A nanobody against an ABM domain protein

The site on this ABM domain-containing protein from Gammaproteobacteria poses a problem of mixed chemistry. Its helical surface sets acidic side chains beside glycine, serines and hydrophobic residues, with loops at the margins. A binder must cover the nonpolar patches without stranding polar groups away from water. All structures and binding outcomes here come from computation, not experiment.

Target: MDFIVVVTFETTPDNHGEARQVLDEYIGSFLSIQPGFIDSRLNEREDRGGYLHFARWRNEADFRAFAEKAKNHPLLPKIRQFDASATFYQAVRHYTGPAVD

Starting nanobody: QVQLVESGGGLVQAGGSLRLSCAASGRLPNVLIMGWFRQAPGKEREFVAVVVISLKMTDYAHSVKGRFTISRDNAKNTVYLQMNSLKPEDTAVYYCAVNRLDDDGDYYHYWGQGTQVTVSS

Here is the predicted structure of the unmutated complex.
Amino acid sequence: MDFIVVVTFETTPDNHGEARQVLDEYIGSFLSIQPGFIDSRLNEREDRGGYLHFARWRNEADFRAFAEKAKNHPLLPKIRQFDASATFYQAVRHYTGPAVD
Amino acid sequence: QVQLVESGGGLVQAGGSLRLSCAASGRLPNVLIMGWFRQAPGKEREFVAVVVISLKMTDYAHSVKGRFTISRDNAKNTVYLQMNSLKPEDTAVYYCAVNRLDDDGDYYHYWGQGTQVTVSS
Repeated sequence: MDFIVVVTFETTPDNHGEARQVLDEYIGSFLSIQPGFIDSRLNEREDRGGYLHFARWRNEADFRAFAEKAKNHPLLPKIRQFDASATFYQAVRHYTGPAVD
Repeated sequence: QVQLVESGGGLVQAGGSLRLSCAASGRLPNVLIMGWFRQAPGKEREFVAVVVISLKMTDYAHSVKGRFTISRDNAKNTVYLQMNSLKPEDTAVYYCAVNRLDDDGDYYHYWGQGTQVTVSS
């Protein structure tokens, strides 16, 4: 079953747009090509006070290897300015709805 | 619409070299990466090498570091993979890959058709 990583980010009106740009670059150019990364969704909070990133990984070991590599990523100091807070889960059940399309 | 065309694959003896090319056609705004993945028979597609455009960085899979070099021709939307000291384990179909964001913020993966690299022992 998938290993789940949820990261929340806090933003202000002054940095909300910059945070989106930084997160899009980091996720799209670095995270998305890591061994074991399955997919993710980047969600904008309705009040525009932050973001939530929901990521699926093949296993915890692949995520931990990524995390070690990420320590030296040039965008990491910038990402930390958005009060990133990570929570980890093991997937226990997957529900699907009726097909769309 | 974006199309990726790989070339440069072929048969080579172990220890030899090949240079792969990937040309992207069409408009490519907001490209994040250009790079290479490969898939050997019976295995999952795996990362080989990437150029991160906005950060001017390269990265490599551990198994190819020191032997393979990725480079980009900014003027022609072309990425190259120089493969030296080839091993039979490098035998695979090599796919060019591009990731980009569109103007609406949607995220896209593009794949080429693949080019076969066969390394004989």

Numbering is sequential along each chain, not by an antibody scheme. Initially, the binder's CDR1 loop lies against target Gly28 and Ser29, CDR2 reaches Glu25, Lys69, Pro74 and Leu75, and CDR3 meets Asp24, Gly28 and Ser32. Every edit is to the binder, and each mutant is made from and compared with the baseline, the best design so far.

1. p.Leu101Val is expected to reduce affinity sharply. CDR3 Leu101 rests against target Asp24, whereas the mutant has no reliable pose. Shorter, β-branched valine may lose reach or alter the loop's shape. The starting design remains the baseline.

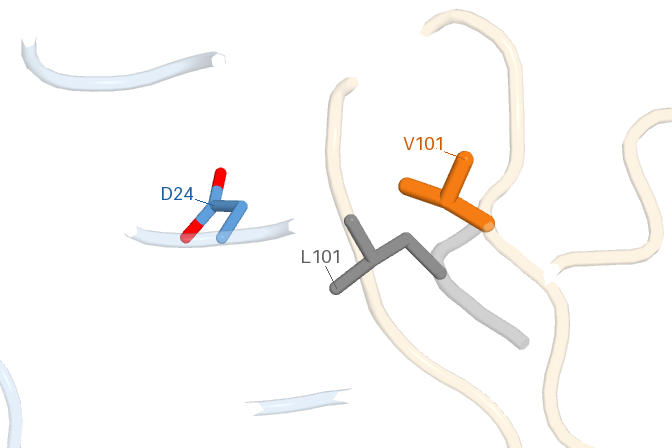
p.Leu101Val near target Asp24, overlaid on the baseline pose, with the old side chain gray, the new orange and target residues blue. Each close-up shows one of several predicted models, with close polar atoms joined by dashes; some don't hold up in repeat predictions, and the text doesn't count them.

2. p.Leu55Phe + p.Gly105Trp gives a poorer predicted binder and is dropped. CDR2 Leu55 lies against target Leu75, while CDR3 Gly105 grazes target Arg20. The mutant's placement is uncertain. Either aromatic ring could crowd the interface, but their effects cannot be separated.

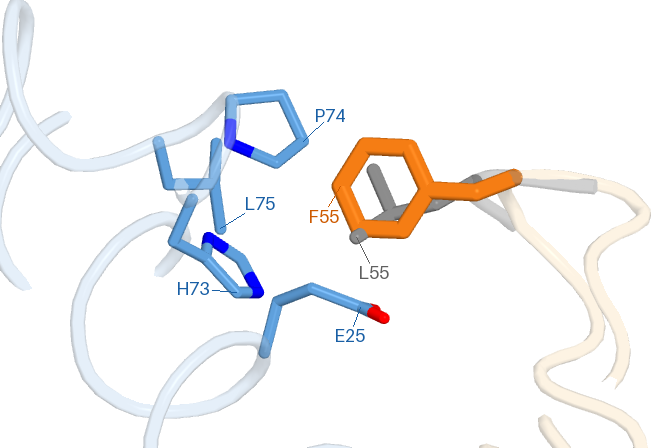
p.Leu55Phe with target Glu25, His73, Pro74 and Leu75.

3. p.Leu55Asn + p.Asp59Glu leaves predicted affinity essentially unchanged, and the baseline stays. These CDR2 positions give up packing with target Leu75 and a salt bridge to target Lys69. In CDR3, Asn99 and His109 engage target Ser32, while Tyr107 loses its hydrogen bond there and Leu101 leaves target Asp24. The gains may offset the losses.

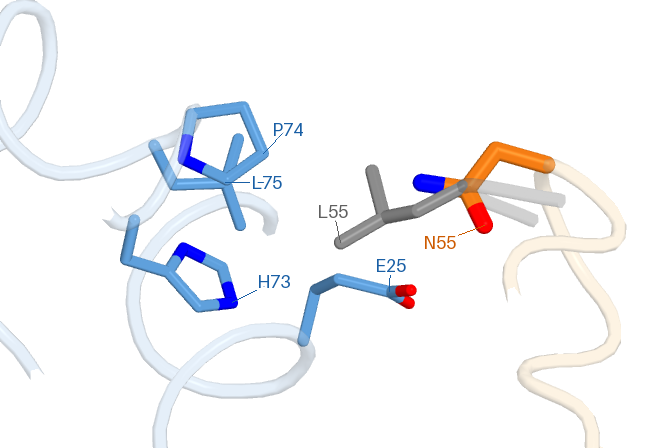
p.Leu55Asn with target Glu25, His73, Pro74 and Leu75.

4. With p.Leu32Lys + p.Met57Val, the modelled interface deteriorates, so neither is kept. CDR1 Leu32 covers target Gly28 and Ser29, and CDR2 Met57 meets target Pro74. No dependable pose emerges for the mutant. Added charge at the first position or shorter reach at the second could be responsible.

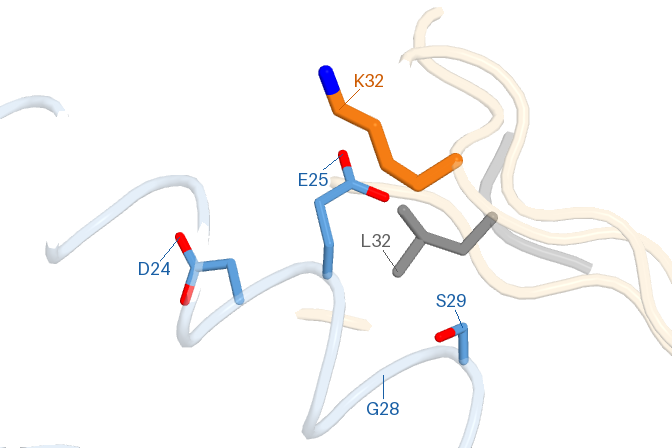
p.Leu32Lys with target Asp24, Glu25, Gly28 and Ser29.

5. p.Asn30Gly + p.Ser54Arg is expected to enhance affinity greatly and becomes the baseline. In CDR2, serine's hydrogen bond to target Glu25 gives way to arginine packing against that residue. A long, positive side chain plausibly suits the acidic surface. CDR1 position 30 has no stable contact before or after, though glycine could help by changing the loop's conformation.

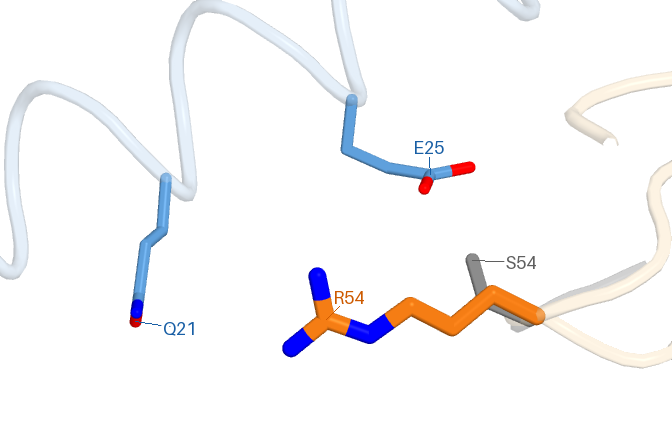
p.Ser54Arg with target Gln21 and Glu25.

6. p.Leu55Tyr + p.Asn99Thr yields a much poorer predicted binder and is discarded. Baseline Leu55 contacts target Glu25 and Leu75, while CDR3 Asn99 brushes target Gly28, Ser32 and Ile33. The mutant cannot be placed reliably. Tyrosine may be too bulky, or threonine may substitute badly for the amide.

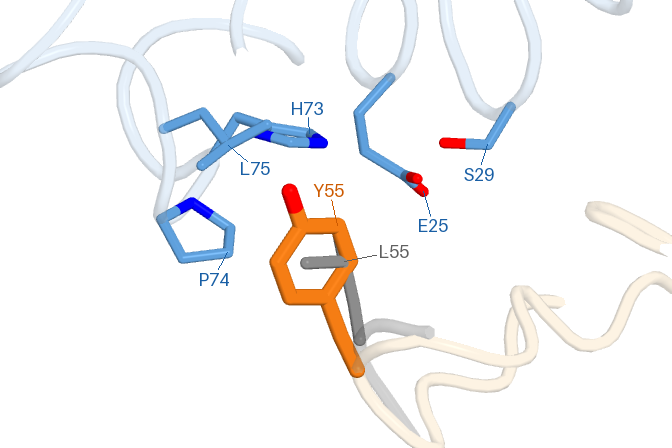
p.Leu55Tyr overlaid on the baseline pose, with target Glu25, Ser29, His73, Pro74 and Leu75.

7. Under p.Arg54Ala + p.Asn99Phe, the modelled interface deteriorates severely, and the baseline stands. Alanine removes the long side chain that meets target Glu25, while phenylalanine puts a ring where asparagine skirts target Gly28, Ser32 and Ile33. With no trustworthy pose, lost packing and crowding both remain possible causes.

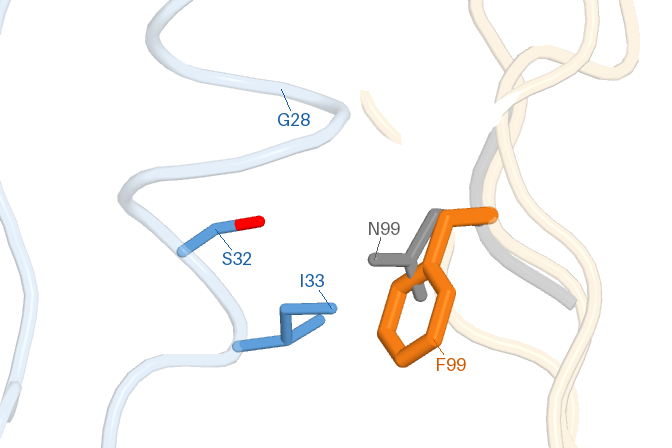
p.Asn99Phe overlaid on the baseline pose, with target Gly28, Ser32 and Ile33.

8. p.Asp104Ser is about neutral for predicted affinity and is not adopted. Neither side chain at this CDR3 position holds a target contact, although binder Val52 gains packing with target Ser29. The charge here appears to matter little.

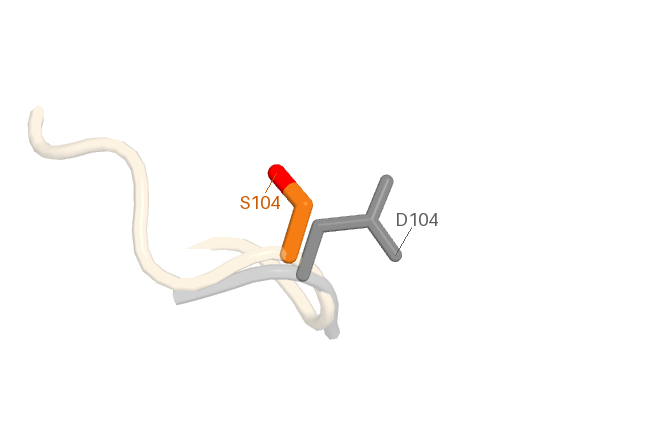
p.Asp104Ser, with no target residue close enough to draw.

9. p.Arg54Gln + p.Tyr107Glu is expected to reduce affinity greatly and is set aside. Baseline Arg54 meets target Glu25, and Tyr107 covers target Gly28 and Ser32, hydrogen-bonding to the latter. The mutant has no convincing pose. Together the edits remove a ring and make the binder more negative, probably a poor match for an acidic helix.

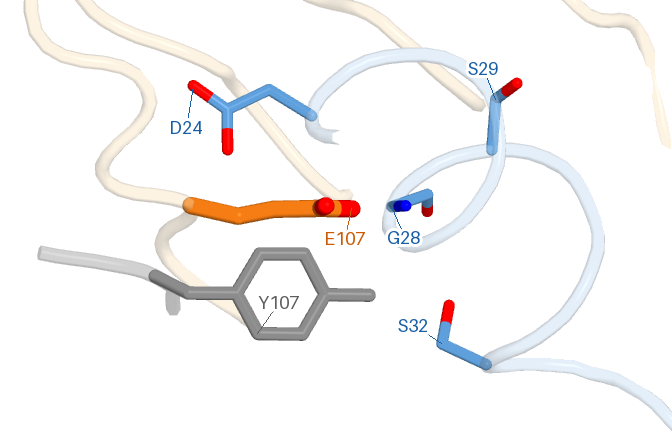
p.Tyr107Glu overlaid on the baseline pose, with target Asp24, Gly28, Ser29 and Ser32.

10. p.Ile33Glu + p.Tyr107Ser makes a far poorer predicted binder, leaving the baseline in place. The binder's Ile33, in CDR1, normally sits against target Ser29. Glutamate risks burying a charge there, while serine lacks tyrosine's reach over target Gly28 and Ser32. The pose is uncertain, and neither edit can be singled out.

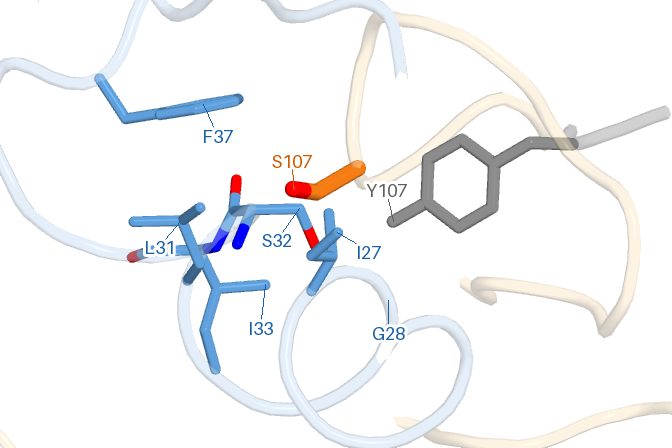
p.Tyr107Ser overlaid on the baseline pose, with target Ile27, Gly28, Leu31, Ser32, Ile33 and Phe37.

11. p.Leu32Lys is expected to reduce affinity sharply and is not retained. Lysine forms a salt bridge with target Glu25 in place of leucine's packing on Gly28 and Ser29. Binder Ile33 and Val52 gain packing, but Leu101 leaves target Asp24 and Tyr107 loses its hydrogen bond to target Ser32. The ion pair apparently cannot replace nonpolar cover over the helix.

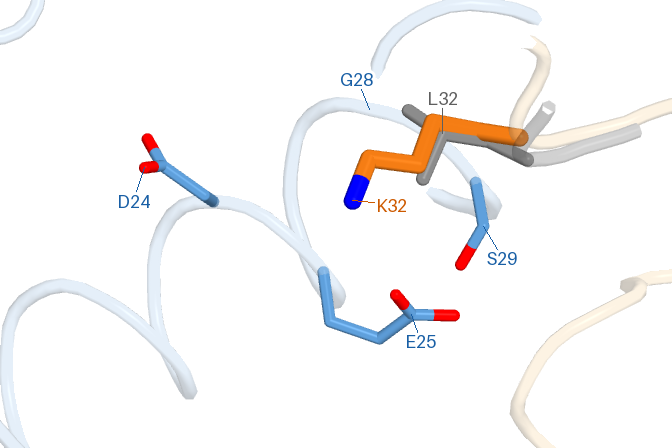
p.Leu32Lys with target Asp24, Glu25, Gly28 and Ser29.

12. With p.Ile33Leu + p.Arg54Gln, the modelled interface deteriorates, and the baseline holds. Leucine keeps the contact with target Ser29 and adds target Ile33, glutamine still lies against target Glu25, and binder Val52 gains target Ser29. Packing does not explain the decline, although losing arginine's charge might.

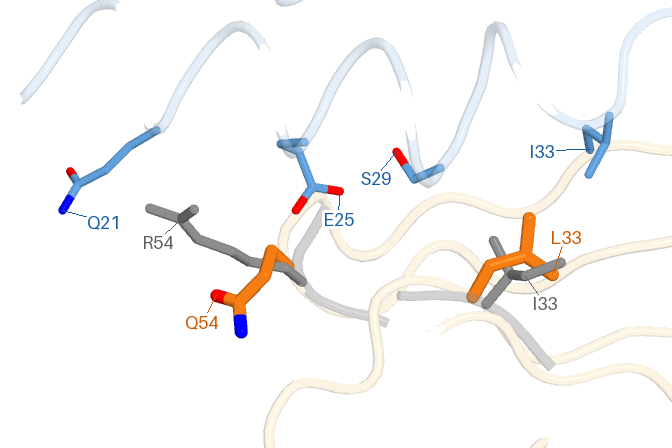
p.Ile33Leu + p.Arg54Gln with target Gln21, Glu25, Ser29 and Ile33.

13. p.Arg54Gly produces a poorer predicted binder, so arginine stays. Glycine scarcely reaches target Glu25, against which arginine packs. This isolated edit supports a contribution from Arg54, without distinguishing length from charge.

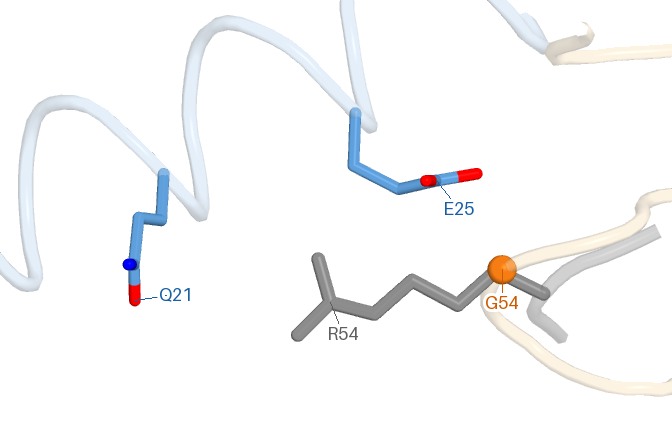
p.Arg54Gly with target Gln21 and Glu25.

14. p.His109Phe is expected to enhance affinity and enters the baseline. Histidine at this CDR3 position has no persistent contact, whereas phenylalanine lies against target Ser32 and Ile33. Binder Val52 gains target Ser29 as Leu32 loses it, Leu101 leaves target Asp24, and Tyr107 loses its hydrogen bond to target Ser32. A nonpolar ring beside the target's isoleucine seems to outweigh these losses. Leu101's contact also proves dispensable here, so it alone hardly explains the first mutant.

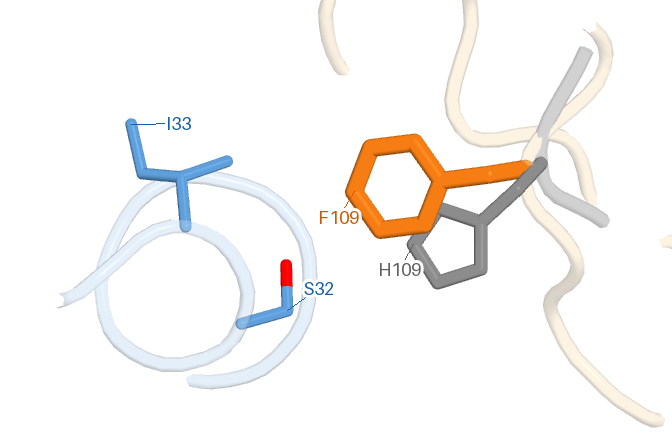
p.His109Phe with target Ser32 and Ile33.

15. With p.Asp59Leu + p.Asp106Asn, the modelled interface improves, and both are carried forward. Position 59 trades its salt bridge to target Lys69 for light contact with target Ser29, Phe30 and Ile33, while binder Val50 loses its packing on target Ile33. CDR3 position 106 makes no steady contact in either form. Leucine's nonpolar character may help, as may removing negative charges that face an acidic target, but neither edit is isolated.

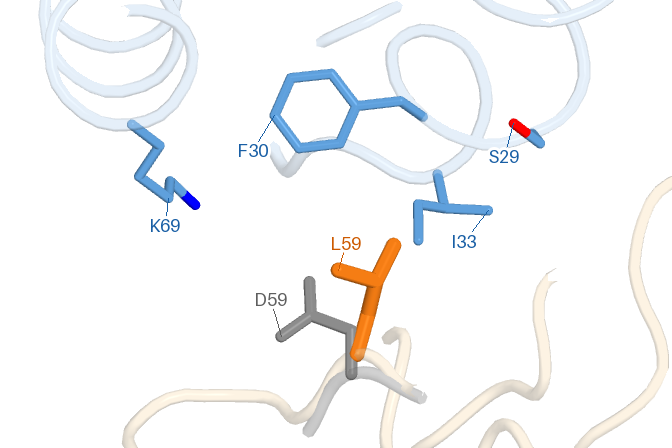
p.Asp59Leu with target Ser29, Phe30, Ile33 and Lys69.

16. p.Ile33Leu + p.Val50Ile makes no clear difference to predicted affinity and is not kept. Binder Leu33 preserves contact with target Ser29, CDR2 Ile50 packs against target Ile33 where valine only grazes it, and binder Leu32 gains target Glu25. These conservative changes seem tolerated, but the added contact brings no evident benefit.

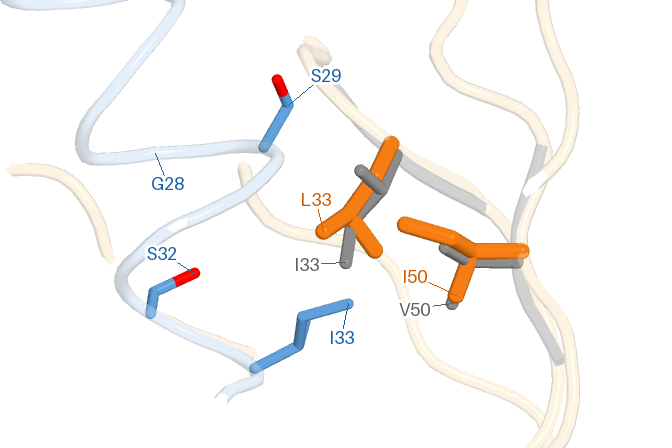
p.Ile33Leu + p.Val50Ile with target Gly28, Ser29, Ser32 and Ile33.

17. p.Leu55Phe + p.Leu59Phe gives a much poorer predicted binder, and both leucines remain. Phe55 keeps contact with target Glu25 but loses Leu75, while Phe59 presses more closely on target Phe30 and Ile33. The rigid rings may fit less well than leucine, though the cost cannot be assigned to either.

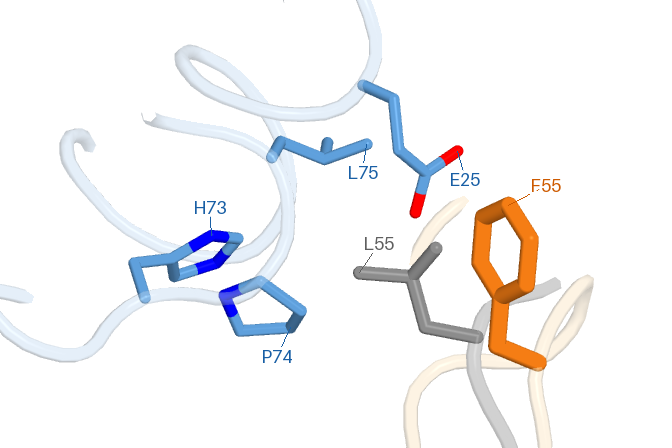
p.Leu55Phe with target Glu25, His73, Pro74 and Leu75.

The best design is mutant 15, carrying p.Asn30Gly + p.Ser54Arg + p.Asp59Leu + p.Asp106Asn + p.His109Phe. It is a far better predicted binder than the start, with a confidently modelled interface.

Final nanobody: QVQLVESGGGLVQAGGSLRLSCAASGRLPGVLIMGWFRQAPGKEREFVAVVVIRLKMTLYAHSVKGRFTISRDNAKNTVYLQMNSLKPEDTAVYYCAVNRLDDDGNYYFYWGQGTQVTVSS

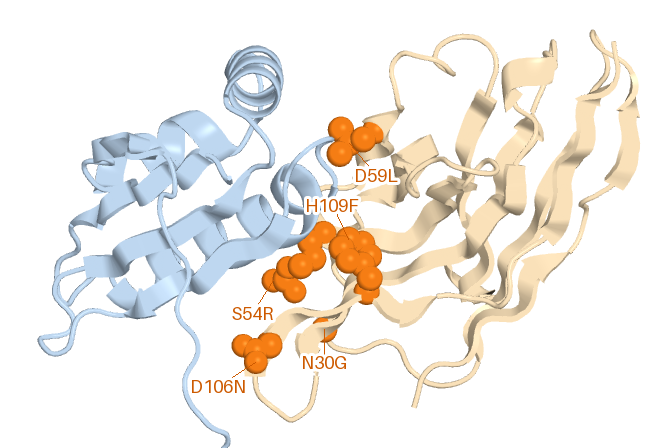
The final complex, with the target pale blue, the binder pale orange and side chains that differ from the start as orange spheres.

The predictions favor nonpolar cover over the target helix: binder Leu32 on Gly28 and Ser29, aliphatic residues at binder positions 33 and 52 against Ser29, and binder Phe109 on Ser32 and Ile33. Framework Phe37 and Phe47 also meet target Ile33, and binder Leu55 and Met57 reach target Leu75 and Pro74.

Around this core, the predictions favor long, positive Arg54 beside target Glu25, and Leu101 over valine. The final model also has binder Asn99 hydrogen-bonding to target Ser32 and the Gly28 backbone, Tyr107 against target Asp24, and framework Glu44 paired with target Arg58, although none of these is tested alone.

The clearest things to avoid are lysine at binder position 32, valine at 101 and glycine at 54. Evidence from paired edits also counts against aromatic rings at 55, replacing Asn99 or Tyr107, and adding acids at 33 or 107. On this surface, the predictions reward well-fitted packing more consistently than salt bridges.